Interviewer: What surface of the target does the binder cover?

Designer: The target is an HxlR-family transcriptional regulator from Bacteroidota. Our 92-residue minibinder covers a patch of helices, strands and a loop, where hydrophobic side chains lie among positive charges. All structures and binding effects here are computed predictions, not measurements.

Interviewer: The target sequence is: MEKDICTPTPVYTDCMKQMKGINDTMDILSGKWKIRIIAALTFGPKRFVDLQMIIEGIGSKMLSKELQDLEINGLVKKELIAKRPVSFNYEITAYGQTLNSVVKELATWGNEHRNQIMNKK

The starting binder is: MSRLEELAEKAREHVEYGVELSDEDYVELFELFIEKLKEIDPDVTIEDIREYPYELADYYLEEVFPGEEYSDLKEVFLDNVEEIIDLYEESQ

Backbone model:
């Protein structure tokens, strides 16, 4: 019956470690928008309105909240660039840059998934 | 107790217990925000705030309401800034 790889064995230790890592990641990156915001910022700093244009469907309230969460977690920083009107550049931090490989793998998987669906053969 | 201190207490009760702030509370909060904002940057208009409510509020809130004792108040303001502006303008 040992189909459950979370039994107390060396495989169980690896399973627990992987689940812990996934849970920690989801605690920070959960939701519809945070990964998309990070992905957009990997291409350089963006203004609030630029992010809103790039990330279709996000509203201003949600974008504000997501950016605050990302800033609190040290993944994004902002810099004031104008006061008439007030405008910030949002930029991925050095710590946030450690997510670049994660974003790339997500994009790679998503593109391969799309190709799978489109390939009827 | 000042109006500001009363609103800060109501914001804390909202965050901790879910007690709702009244429409008048929100109007008074915006009035205090504008009063302080005019001292900080007299050229900022209500139209500027309406056009860019989240970035402008985010930028000015810490200077307008400085410190940890106002953290709940700032959260309530930012979360509700569009509704607060609407209520204020309706009260005019």
């Amino acid at each position: 019956m040992e189909k459950d790889i979370c039994t107390p064995t060396p495989v169980y230790t690896d399973c627990m470690k992987q689940m812990k890592g996934i849970n920690d990641t989801m605690d920070i990156l959960s939701g519809k928008w945070k990964i998309r915001i990070i992905a957009a910022l990997t291409f350089g700093p963006k203004r609030f309105v630029d992010l809103q244009m790039i990330i279709e469907g996000i509203g201003s309230k949600m974008l504000s909240k997501e950016l605050q969460d990302l800033e609190i977690n040290g993944l994004v920083k902002k810099e004031l660039i104008a006061k008439r009107p007030v405008s910030f550049n949002y930029e991925i931090t050095a710590y946030g840059q450690t997510l670049n490989s994660v974003v790339k793998e997500l994009a790679t998987w998503g593109n391969e998934h799309r190709n799978q669906i489109m390939n009827k053969k | 107790m000042s109006r500001l201190e009363e609103l800060a207490e109501k914001a804390r009760e909202h965050v901790e217990y879910g007690v709702e702030l009244s429409d008048e509370d929100y109007v008074e909060l915006f009035e205090l925000f504008i009063e302080k904002l005019k001292e900080i940057d007299p050229d900022v208009t209500i139209e500027d705030i309406r056009e860019y409510p989240y970035e402008l509020a985010d930028y000015y809130l810490e200077e307008v309401f400085p410190g940890e004792e106002y953290s709940d108040l700032k959260e309530v303001f930012l979360d509700n800034v569009e509704e607060i502006i609407d209520l204020y303008e309706e009260s005019q």

Each mutant is made from, and compared with, the best design so far, the reference. Binder Y59, in helix 4, rests against target L80, K83, V86 and F88. Does Y59Q enhance predicted affinity?

Designer: No, it diminishes it, and no reliable pose emerges. Glutamine probably cannot replace the ring on this largely hydrophobic patch.

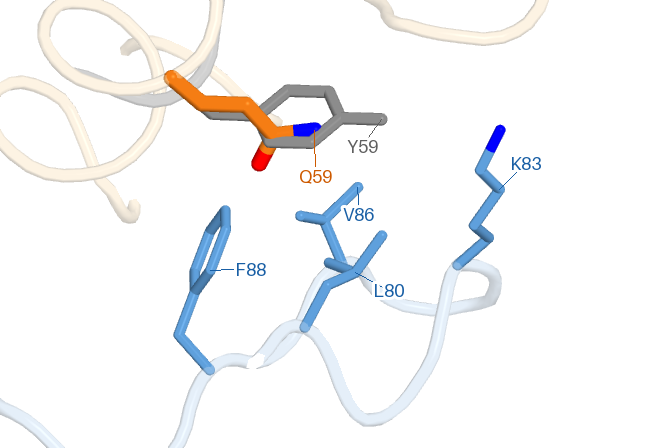
Y59Q beside target L80, K83, V86 and F88, with the old side chain gray, the new one orange and target residues blue. Each close-up shows one of several predicted models, with close polar atoms joined by dashes; the discussion ignores those that don't recur across predictions.

Interviewer: Binder loop residue P42 has no steady target contact. Is P42L a predicted gain, loss or neutral for binding?

Designer: A loss, with an uncertain pose. Contacts don't explain it, though proline may shape the loop.

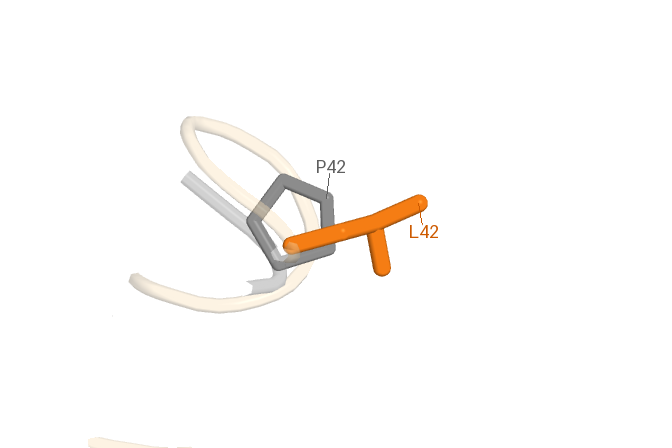
P42L, with no target residue near enough to draw.

Interviewer: Binder Y52, also in a loop, leans on target P85. Is Y52H beneficial, detrimental or neutral?

Designer: Strongly beneficial in the prediction, so it becomes the reference. Histidine keeps P85 and hydrogen-bonds to target S87 and the V86 backbone. Binder E51 now reaches target P85, and binder E55 reaches V86 and S87. The smaller ring seems to place its nitrogens well for the target's polar groups.

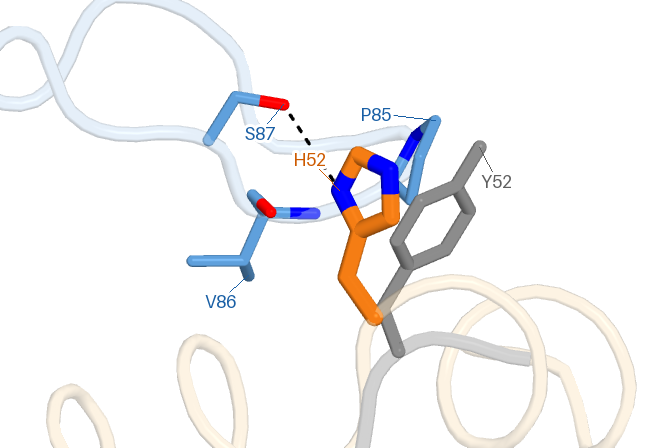
Y52H with target P85, V86 and S87.

Interviewer: Binder E55, in helix 4, touches target F48, V86, S87 and F88 and hydrogen-bonds to the F88 backbone. Does E55F improve modelled affinity?

Designer: No, it falls sharply, and the binder cannot be placed confidently. Phenylalanine's side chain cannot accept that hydrogen bond and may crowd the site.

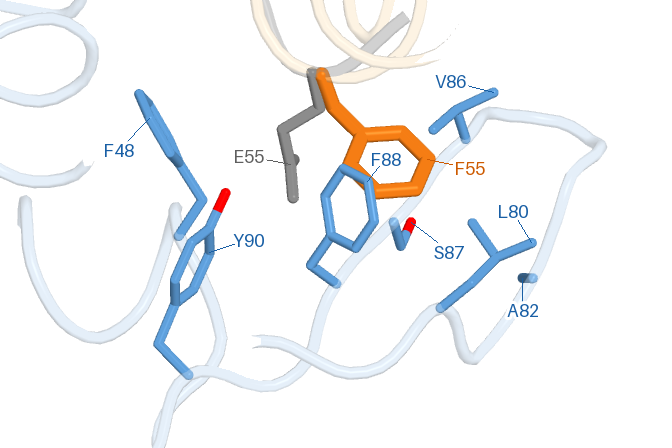
E55F laid onto the earlier design's pose, near target F48, V86, S87 and F88.

Interviewer: How would you label Y59W, at the binder tyrosine lying on target L80, K83, V86 and F88?

Designer: A large predicted loss. Tryptophan touches target K78, L80 and F88 but leaves K83 and V86. Binder E51 and H52 lose target P85, and binder E55 loses V86, suggesting that the bulkier ring upsets the fit along the target loop.

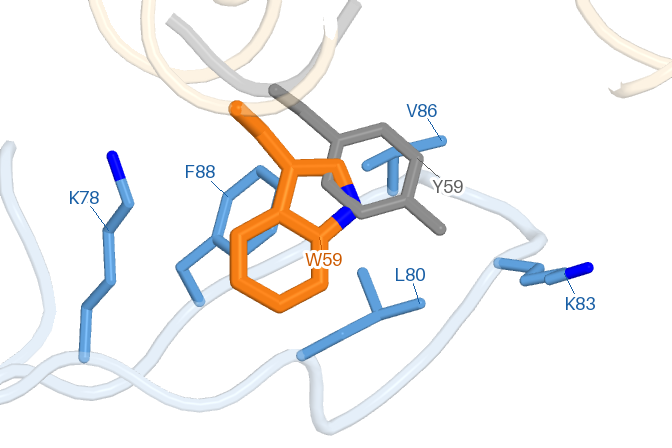
Y59W among target K78, L80, K83, V86 and F88.

Interviewer: And Y59I, facing the same patch: helpful, harmful or neutral?

Designer: Predicted to be very harmful, with no dependable pose. A short, branched side chain probably cannot span the surface tyrosine covers.

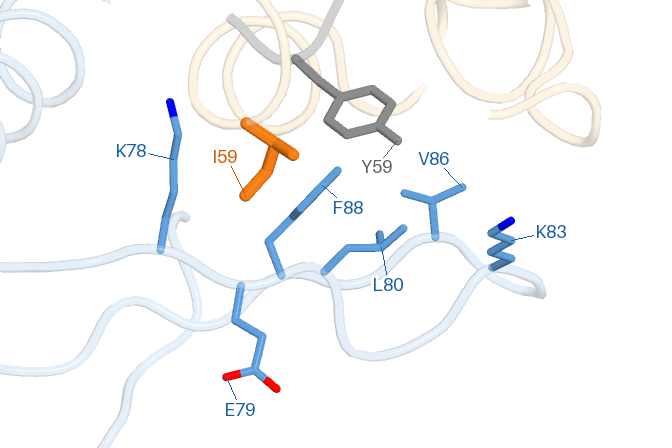
Y59I near target L80, K83, V86 and F88.

Interviewer: Binder D58, in helix 4, forms a salt bridge with target K78, close to the like-charged E71. Is D58L expected to bind more tightly?

Designer: No, far more weakly, and its placement is unresolved. Losing the bridge likely outweighs any relief from repulsion.

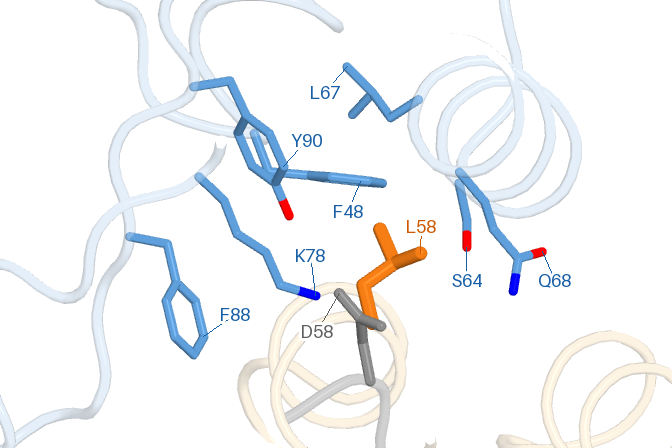
D58L with surrounding target residues, including Q68, K78 and Y90.

Interviewer: Binder D79, in helix 5, pairs with the charge of target K65 and hydrogen-bonds through its own backbone to K61. Gain, loss or neutral for D79Q?

Designer: Neutral as computed, so the reference stays. The backbone bond survives while the salt bridge goes, suggesting that this bridge adds little.

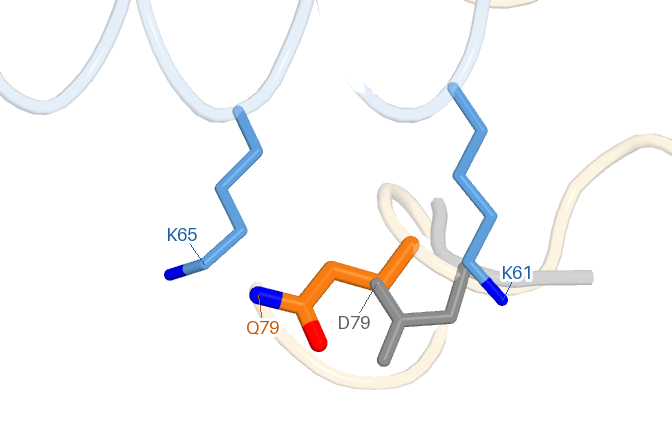
D79Q beside target K61 and K65.

Interviewer: E55D shortens the binder glutamate that meets target F48, V86, S87 and F88. Which label fits?

Designer: Strongly detrimental to predicted binding. Aspartate keeps the F88 backbone bond and adds one to target Y90, but loses F48, which binder Y54 now touches. Binder H52 loses its bond to the V86 backbone. Reach apparently matters even when charge is preserved.

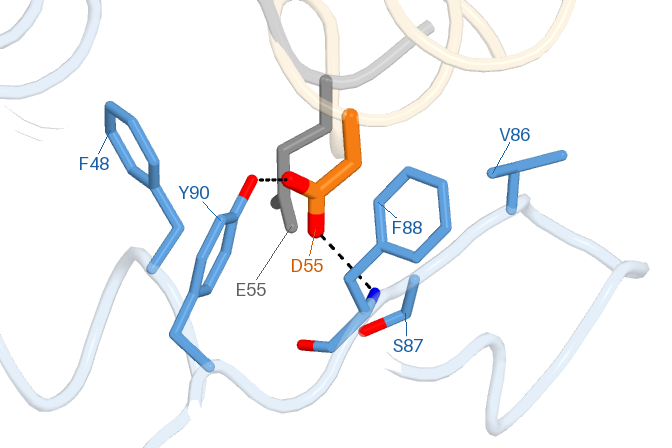
E55D among target F48, V86, S87, F88 and Y90.

Interviewer: Binder E51, in helix 3, sits against target P85. Does E51F raise predicted affinity?

Designer: No, it is comparable, and the mutation isn't kept. Phenylalanine touches the same proline without evident benefit.

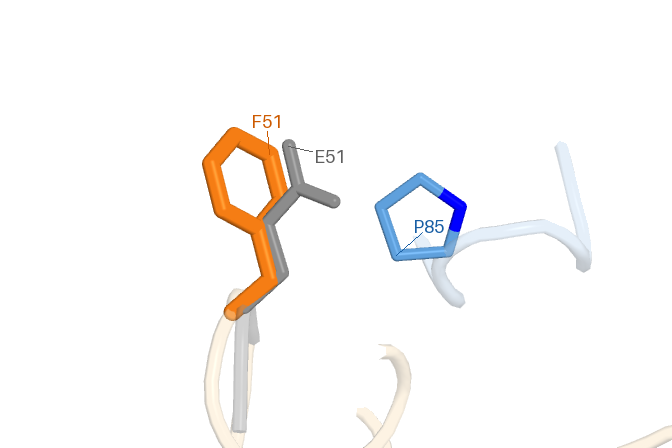
E51F next to target P85.

Interviewer: What about E51L, facing that same proline?

Designer: A predicted gain, and it joins Y52H in the reference. Leucine also touches P85, so the contacts alone don't explain it. It may fit the nonpolar proline ring better than charged glutamate or bulkier phenylalanine.

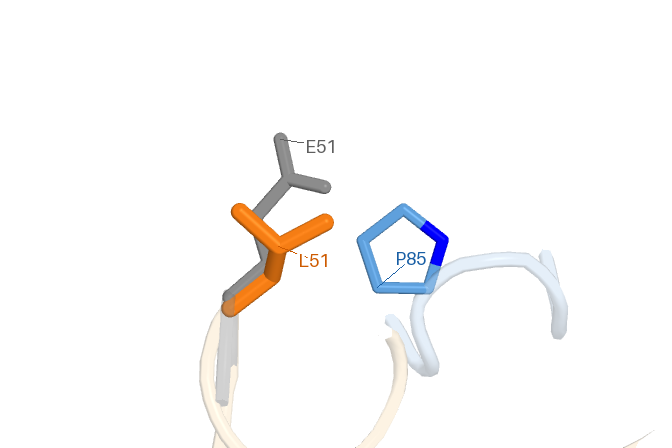
E51L next to target P85.

Interviewer: Binder loop residue D43 only grazes target R84. Is D43E beneficial, detrimental or neutral?

Designer: Neutral in the model, so aspartate stays. Glutamate forms a salt bridge with R84, but competition from water may limit its worth.

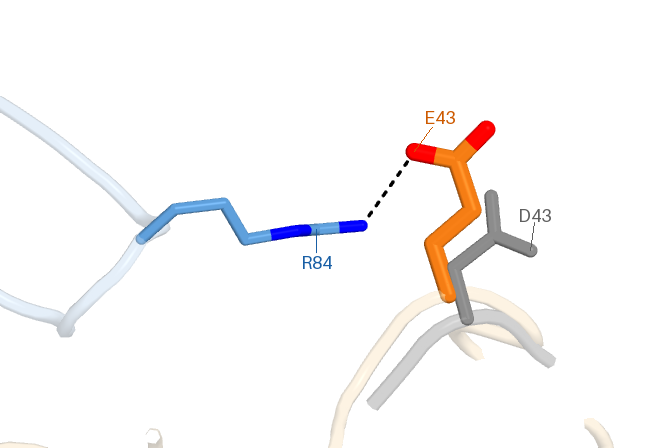
D43E beside target R84.

Interviewer: In the same loop, binder D41 has a salt bridge to target R84. Does D41V strengthen computed binding?

Designer: No, it is about the same and isn't carried forward. Valine just brushes R84, while binder Y60 picks up target V86. The bridge seems dispensable, or the new contact offsets its loss.

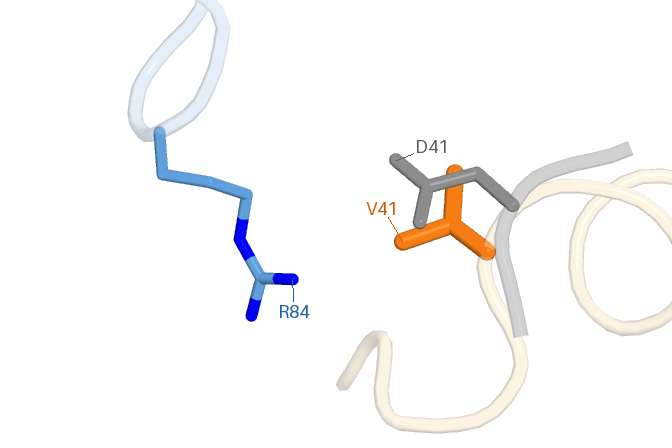
D41V beside target R84.

Interviewer: Y59L replaces the binder ring covering target L80, K83, V86 and F88. Gain, loss or neutral?

Designer: A predicted loss. Leucine keeps all but K83, and binder H52 and E55 both lose touch with target S87. Hydrophobicity alone seems insufficient without tyrosine's shape and length.

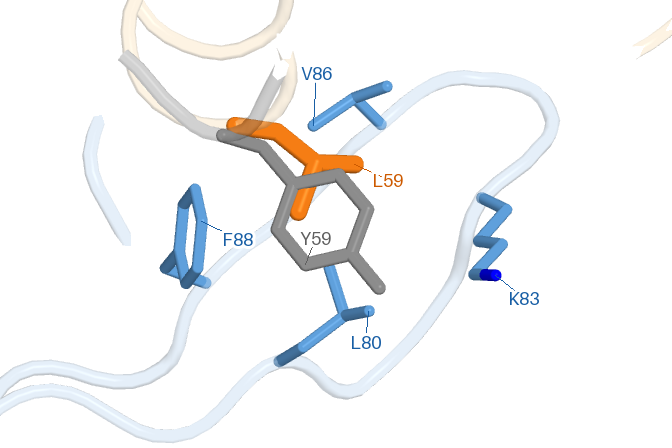
Y59L against target L80, K83, V86 and F88.

Interviewer: How does D79Y fare, replacing the binder aspartate bonded to target K61 and K65?

Designer: It is predicted to be neutral, leaving the reference unchanged. Tyrosine lies against K61, with neither the backbone bond nor the salt bridge. The position appears tolerant.

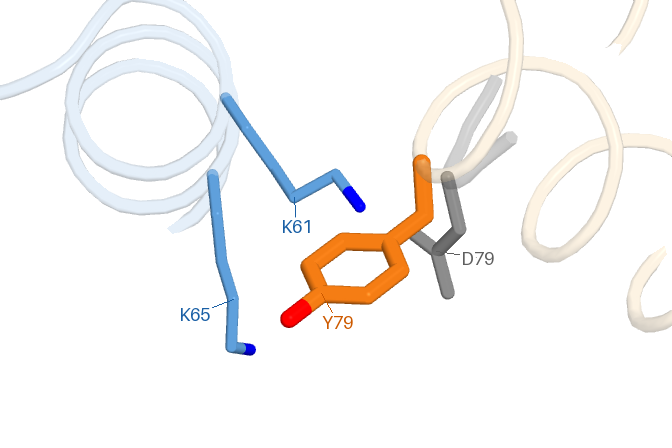
D79Y with target K61 and K65.

Interviewer: With L51 in place, binder E55 still meets target F48, V86, S87 and F88. Does E55D enhance predicted affinity in this setting?

Designer: No, it greatly diminishes it. Aspartate touches F88 and bonds to target Y90, but loses the other contacts and the F88 backbone bond. Binder H52 loses its S87 bond. Binder Y54, Y60 and D79 gain packing against target F48, V86 and K61, respectively, apparently too little to make up for the shorter reach.

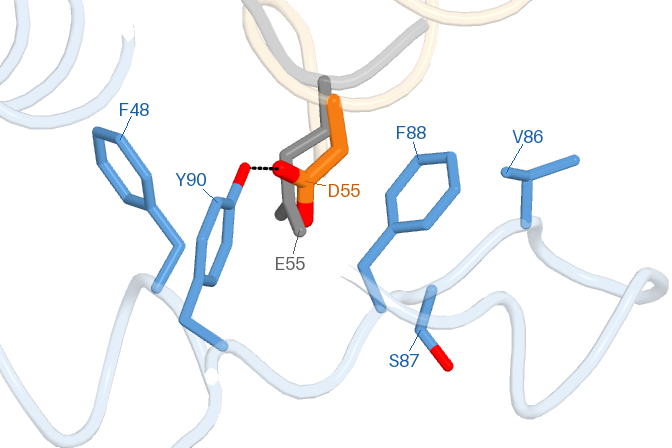
E55D near target F48, V86, S87, F88 and Y90.

Interviewer: Binder Y54, in helix 4, lies along target S60, K61 and S64. How would you label Y54Q?

Designer: A large computed loss, without a trustworthy pose. The broad ring probably covers this target helix in a way flexible glutamine cannot.

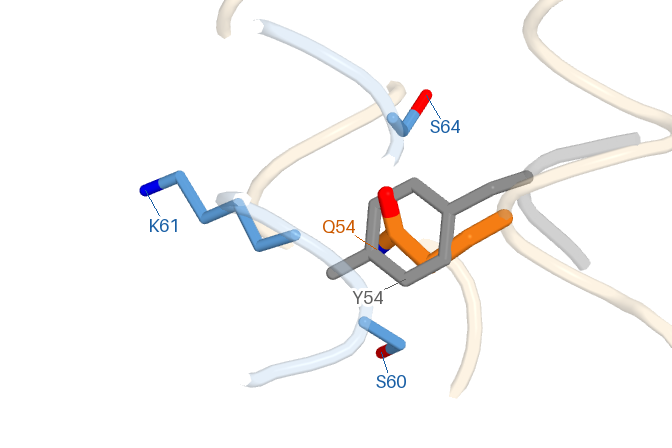
Y54Q alongside target S60, K61 and S64.

Interviewer: Binder H52 touches target P85 and bonds to S87 and the V86 backbone. Does H52I help, hurt or neither?

Designer: It is predicted to hurt greatly, and the pose is unsettled. Isoleucine's side chain cannot make those hydrogen bonds. Tyrosine didn't make them either, which suggests they underlie histidine's advantage.

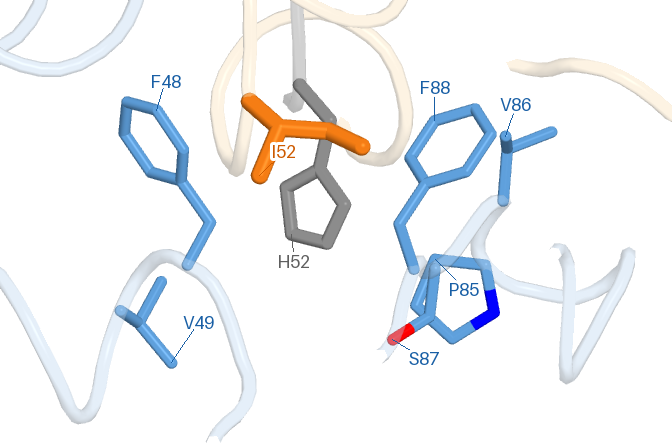
H52I near target P85, V86, S87 and F88.

Interviewer: Binder L56, in helix 4, contacts target V86. Does L56S enhance expected affinity?

Designer: Yes, and this mutant becomes the reference. Serine still touches V86, as binder Y60 now does. Binder D41 gains a salt bridge with target K83, and binder D48 meets target R84. A smaller side chain may let the target loop settle closer.

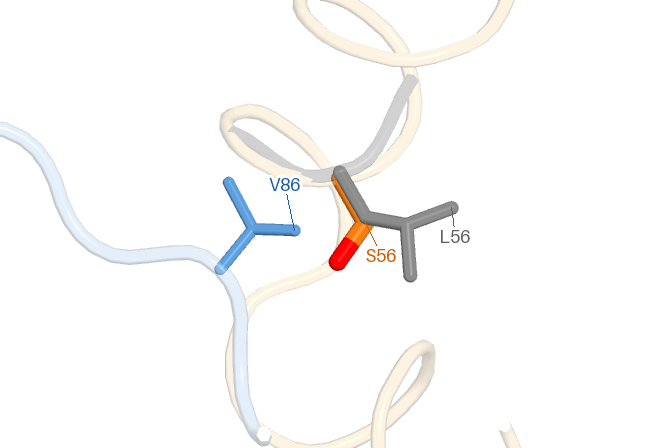
L56S beside target V86.

Interviewer: Which design ranks best overall?

Designer: The one carrying E51L, Y52H and L56S. It is predicted to bind far better than the start, and its interface is modelled with confidence.

Its sequence is: MSRLEELAEKAREHVEYGVELSDEDYVELFELFIEKLKEIDPDVTIEDIRLHPYESADYYLEEVFPGEEYSDLKEVFLDNVEEIIDLYEESQ

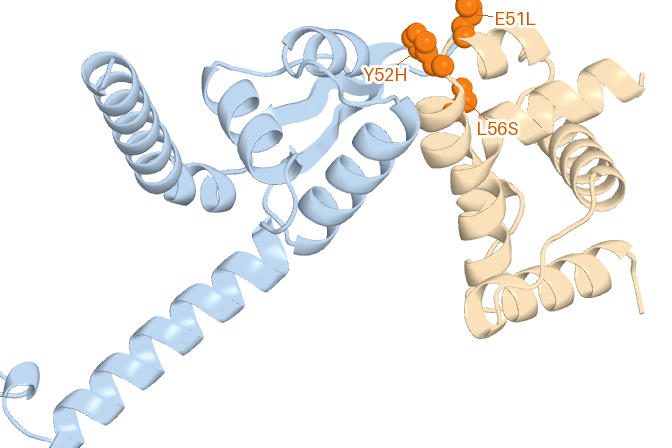
The final complex, with the target pale blue, the binder pale orange and side chains changed from the start as orange spheres.

Interviewer: So what does this target want from a binder?

Designer: The predictions favor a close fit along target K83 to F88. On the binder, that means histidine at 52 and glutamate at 55 for hydrogen bonds to the target backbone, and tyrosine at 59 across the hydrophobic patch. Leucine at 51 and a small serine at 56 improve on that. They also favor keeping binder Y54 against the target helix, binder D58 paired with target K78, and proline at 42. Binder positions 41, 43 and 79 tolerate the mutations tried, so salt bridges are not all equally valuable. The predictions argue against shortening 55, putting the tested nonpolar residues at 52, 55 or 58, and giving up either tyrosine, even for a larger ring at 59.